# Side-chain swaps in a minibinder for a PadR family regulator

The target is a DNA-binding PadR family transcriptional regulator from Actinomycetes.

Target sequence: MPQNALDNPLVLPMLGLLVESPRHQYALLRELRTRYAFLPVKTATVYTLVQTLARQGLVAVAEEDERPEVSLTEAGFADFRERVERQLSESDPNVGARFVIALAYVGVLPRERAVRLLRDRADALRADRRALAETIGKAGLAELQMVEAHFLESRLRHDAGWLTRLATRLEAGELD

Starting binder: SIYEELVTQSPEQLARDYPTKIAKRMLIQVAKASVKRVQREGPSEENRRAIAKLREVLAYLEA

Every structure and binding effect here is inferred by computation rather than measured.

## S34 to P, R37 to M

With the starting binder as our template, what follows from swapping S to P at position 34 and R to M at position 37? Reduced binding is predicted. Both original residues reach from helix 3 to target E74, S34 by a hydrogen bond and R37 by a salt bridge. The variant cannot be placed reliably, perhaps because neither replacement suits a carboxylate and proline strains a helix.

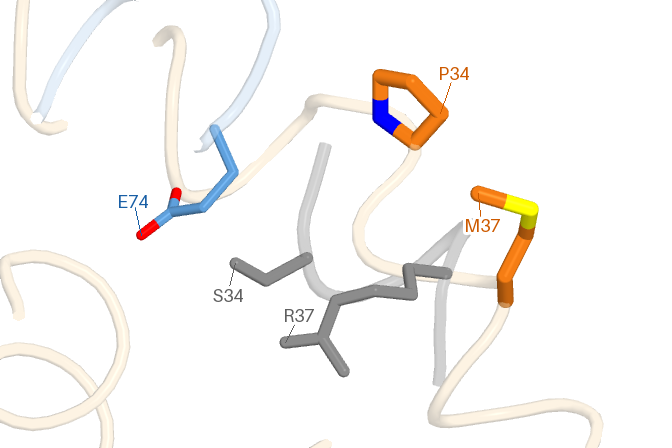
Binder S34 to P and R37 to M, with old side chains gray, new ones orange and target E74 blue. Throughout, dashed lines are the polar contacts of just the one model drawn; the text follows the consensus of the predictions, so the two can differ.

## M26 to V, R37 to G

True or false: M to V at position 26 with R to G at position 37 would outperform the template? False, it is predicted to do far worse. Binder M26 lies against target V19, F77 and V108. No dependable complex emerges, but valine may be too short for that hydrophobic patch, and glycine cannot form a salt bridge with target E74.

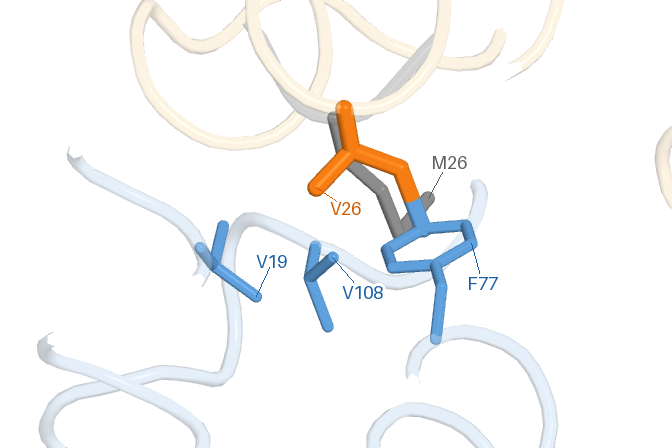
Binder M26 to V beside target V19, F77 and V108.

## E5 to W, T20 to F, R25 to E

Can E to W at position 5, T to F at position 20 and R to E at position 25 at least match the template? No, predicted binding falls short. Binder E5 pairs with target R81, and loop residue T20 hydrogen-bonds to the backbone of target G107, while binder R25 hardly engages. The new arrangement is uncertain, though the aromatic rings are unlikely to reproduce either polar link.

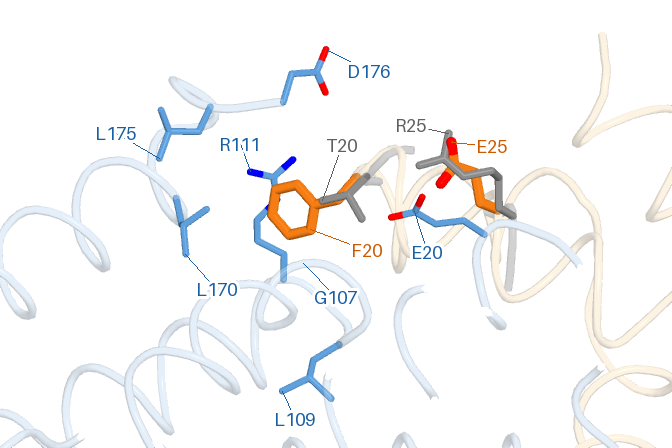
Binder T20 to F and R25 to E, with target residues including E20, G107 and D176.

## Y18 to I, Q29 to M

What is the effect of Y to I at position 18 with Q to M at position 29? Very unfavourable: modelled binding suffers greatly. Binder Y18 hydrogen-bonds to target R81 and rests on target L109 and P110, while binder Q29 bonds to the backbone of target V19. Both swaps remove the bonding group, which may explain why no clear fit is found.

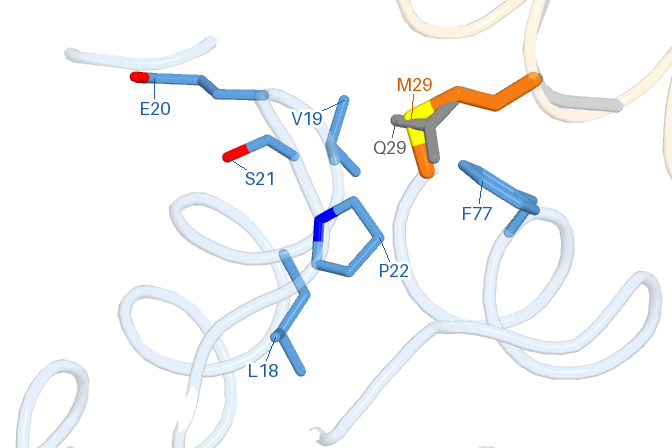
Binder Q29 to M, overlaid on the template's pose, near target V19 and F77.

## V30 to I, A33 to L

Do V to I at position 30 and A to L at position 33 cost us anything? No, they gain predicted binding, and this variant becomes the template. Binder A33 only grazes target E74, whereas leucine reaches target T73, E74 and F77. Position 30 meets F77 either way, and binder I2 loses its contact there. Leucine's wider coverage plausibly helps, though neither swap is tested alone.

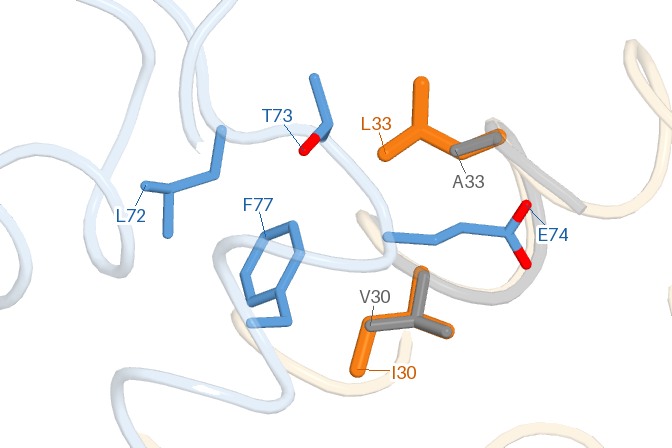
Binder V30 to I and A33 to L beside target L72, T73, E74 and F77.

## R16 to K, R25 to Q, R37 to T

What becomes of binding with R to K at position 16, R to Q at position 25 and R to T at position 37? It is predicted to drop sharply. Binder R16 and R25 only skim the target, but R37 pairs with target E74. Losing that charge pair is the likeliest cause, although the variant's own contacts remain unresolved.

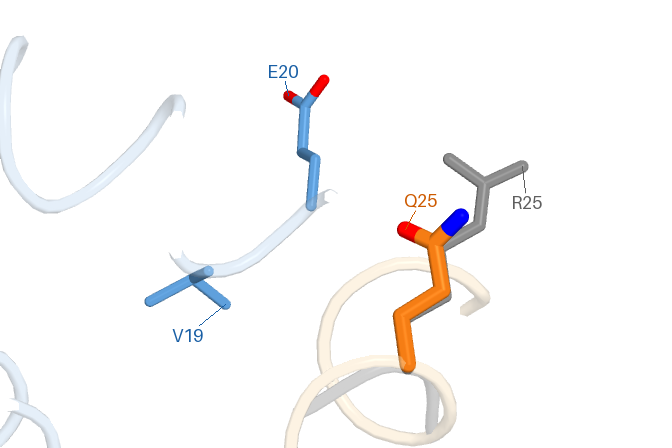
Binder R25 to Q beside target V19 and E20.

## D17 to L, R25 to I, R37 to G

Is it true that D to L at position 17, R to I at position 25 and R to G at position 37 would beat the template? No, far weaker binding is expected, with no trustworthy placement. Binder D17 holds target R111 through backbone atoms, which leucine also has. Suspicion falls more on glycine, which removes the charged partner of target E74 and may loosen helix 3.

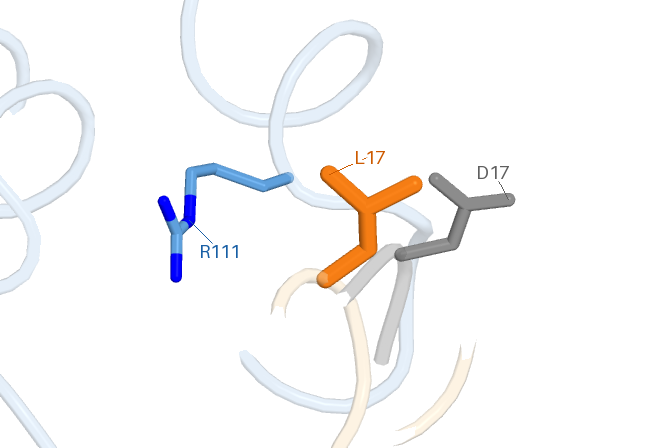
Binder D17 to L, overlaid on the template's pose, near target R111.

## E5 to F, L33 to K

Does E to F at position 5 with L to K at position 33 clear the template's bar? No, it is computed to fall far short. How it would sit is unclear. Phenylalanine cannot keep the salt bridge to target R81, and lysine brings a charge where leucine covers target F77, so either could be responsible.

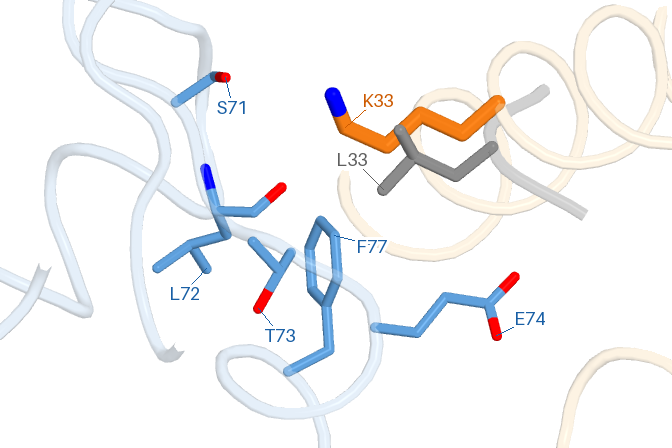
Binder L33 to K, with target residues including T73, E74 and F77.

## P19 to D, I22 to V, R37 to K

How would you characterise P to D at position 19, I to V at position 22 and R to K at position 37? Strongly unfavourable for predicted binding. Binder P19 leans on target R111, and binder I22 nestles among target V19, E20, Y105 and V108. Lacking a reliable structure, we can only suspect a looser loop and thinner packing. Keeping a positive charge at position 37 does not rescue the combination.

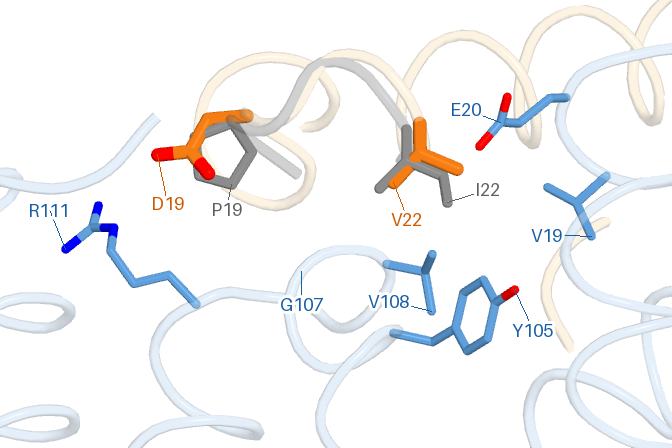
Binder P19 to D and I22 to V, with target residues including V19, Y105, V108 and R111.

## D17 to A, R25 to I, I30 to V

Is there a price for D to A at position 17, R to I at position 25 and I to V at position 30? No, predicted binding improves, and all three enter the template. Binder A17 keeps the backbone bond to target R111, and binder I25 settles against target E20, which arginine only brushed. Binder I2 regains target F77, while binder M26 loses target V19. Since I25 also appears in the losing seventh step, its companions probably caused that setback.

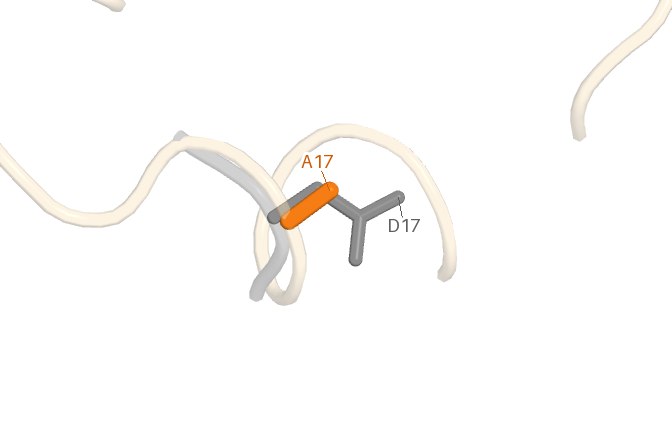
Binder D17 to A, with no target residue close enough to draw.

## A17 to W, M26 to I, L33 to N

What is the consequence of A to W at position 17, M to I at position 26 and L to N at position 33? Greatly reduced binding is predicted, with no settled orientation. Binder M26 and L33 both touch target F77, whose ring may be poorly served by a branched isoleucine and a polar asparagine. Tryptophan's bulk near target R111 could also interfere.

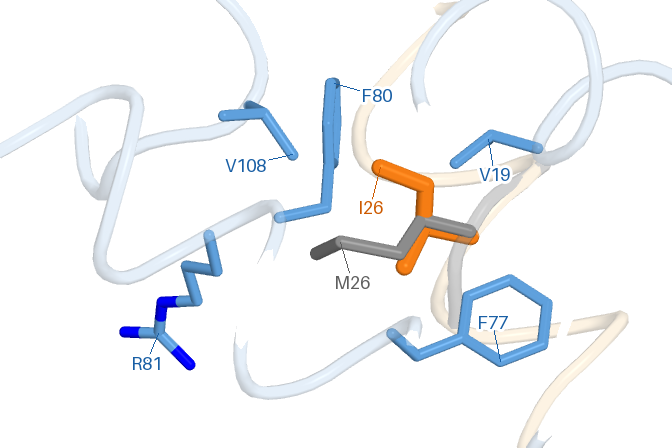
Binder M26 to I beside target V19, F77, F80, R81 and V108.

## Y3 to K, A23 to F

True or false: Y to K at position 3 with A to F at position 23 would outdo the template? False, it is expected to underperform badly. Binder Y3 scarcely reaches target E74, but binder A23 sits directly against target V108. A large ring there may push the surfaces apart, though no convincing model shows this.

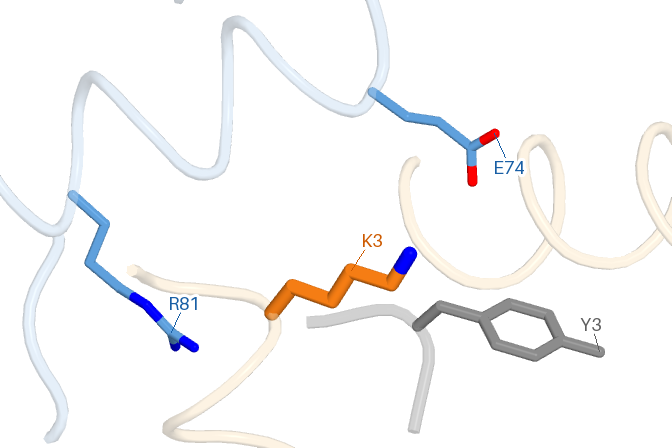
Binder Y3 to K, overlaid on the template's pose, near target E74 and R81.

## I2 to R, A17 to T, Y18 to M

Do I to R at position 2, A to T at position 17 and Y to M at position 18 keep us at least level? No, predicted binding falls far below the template's, and the geometry is undetermined. Binder I2 contacts target F77 and R81, so arginine could bring like charges together. Methionine also lacks the hydroxyl that binder Y18 offers target R81.

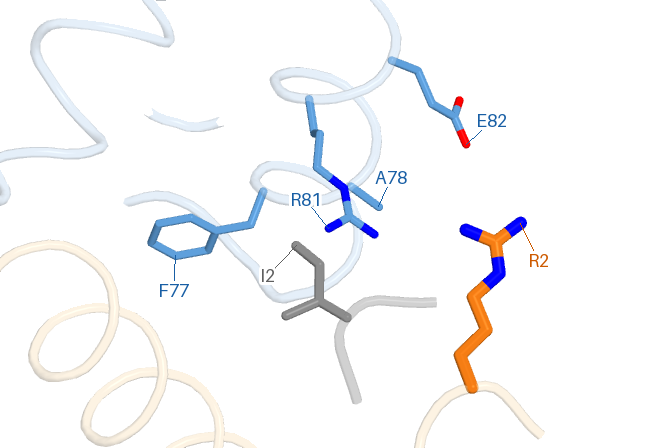
Binder I2 to R, overlaid on the template's pose, near target F77, A78, R81 and E82.

## A17 to I, A23 to G

What effect comes from A to I at position 17 with A to G at position 23? A favourable one: modelled binding improves, giving a new template. Binder I17 keeps the backbone bond to target R111 and adds contact with target P110, while G23 eases away from target V108. Binder R16 gains a backbone hydrogen bond to target R111, and binder M26 now meets target R81. Added packing, a closer fit allowed by glycine, or both may be at work.

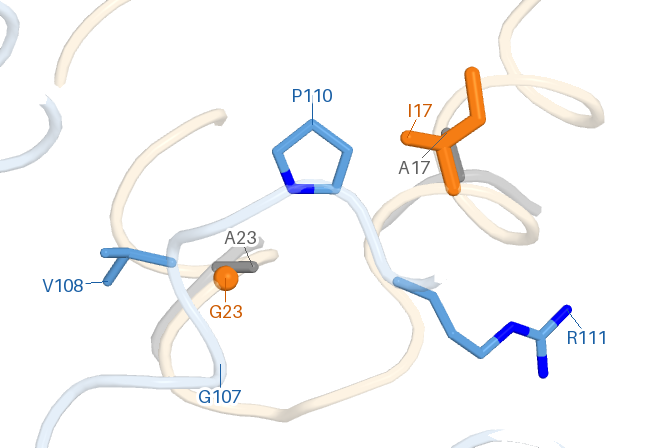
Binder A17 to I and A23 to G beside target G107, V108, P110 and R111.

## E5 to W, R16 to W

Do we lose anything with E to W at position 5 and R to W at position 16? Yes, a great deal of predicted binding. Tryptophan cannot replace the salt bridge to target R81, and a second bulky ring may disturb the backbone bond to target R111. With no credible placement, both remain inferences.

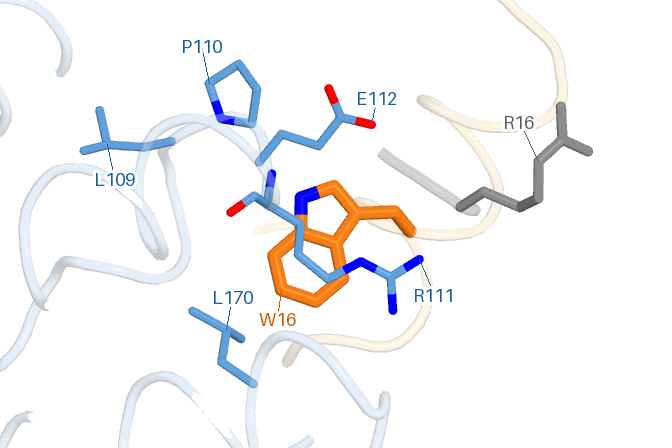
Binder R16 to W, overlaid on the template's pose, near target P110, R111 and E112.

## I2 to M, R16 to Q

How would you sum up I to M at position 2 with R to Q at position 16? Binding is predicted to weaken, so the template stays. Binder M2 keeps target F77 and R81 and adds A78, while binder Q16 preserves the bond to target R111. Binder K21 gains a salt bridge to target D176, and binder M26 loses target R81. These contacts do not readily explain the decline.

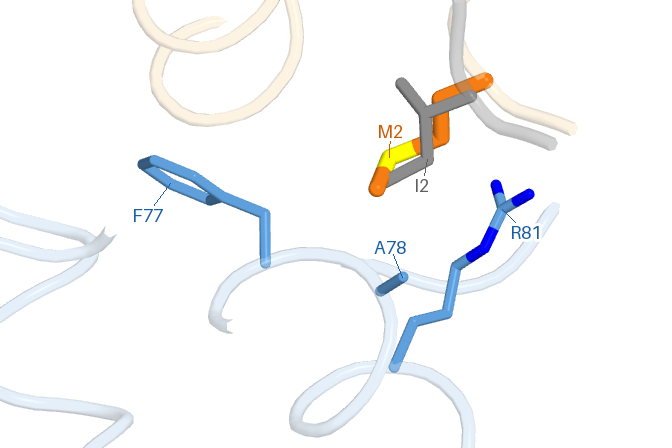
Binder I2 to M beside target F77, A78 and R81.

## What this target wants

The best design carries I17, G23, I25 and L33, and is predicted to bind far better than the start, with a confidently modelled interface.

Its sequence: SIYEELVTQSPEQLARIYPTKIGKIMLIQVAKLSVKRVQREGPSEENRRAIAKLREVLAYLEA

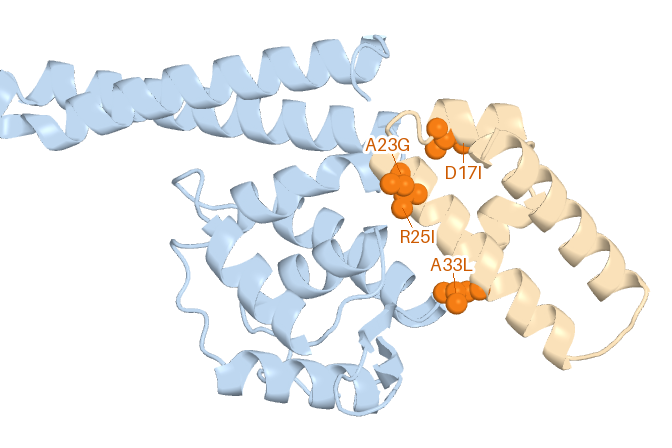
The final complex, with the target pale blue, the binder pale orange and side chains that differ from the start as orange spheres.

The predictions favor a hydrophobic centre, with binder I2, M26, V30 and L33 around target F77, and binder I22 against target V19, Y105 and V108. Polar partners flank it: binder S34 and R37 for target E74, binder E5 and Y18 for target R81, and binder T20 for the backbone of target G107. Binder positions 16 and 17 hold target R111 through backbone bonds. The preferred combination also has isoleucine at positions 17 and 25, against target P110 and E20, and a very small residue at 23.

The predictions disfavor variants that replace binder E5, Y18 or R37, put a branched side chain at 26, make 33 polar or add bulk at 23. Every step combines swaps, so these are patterns across variants rather than isolated effects.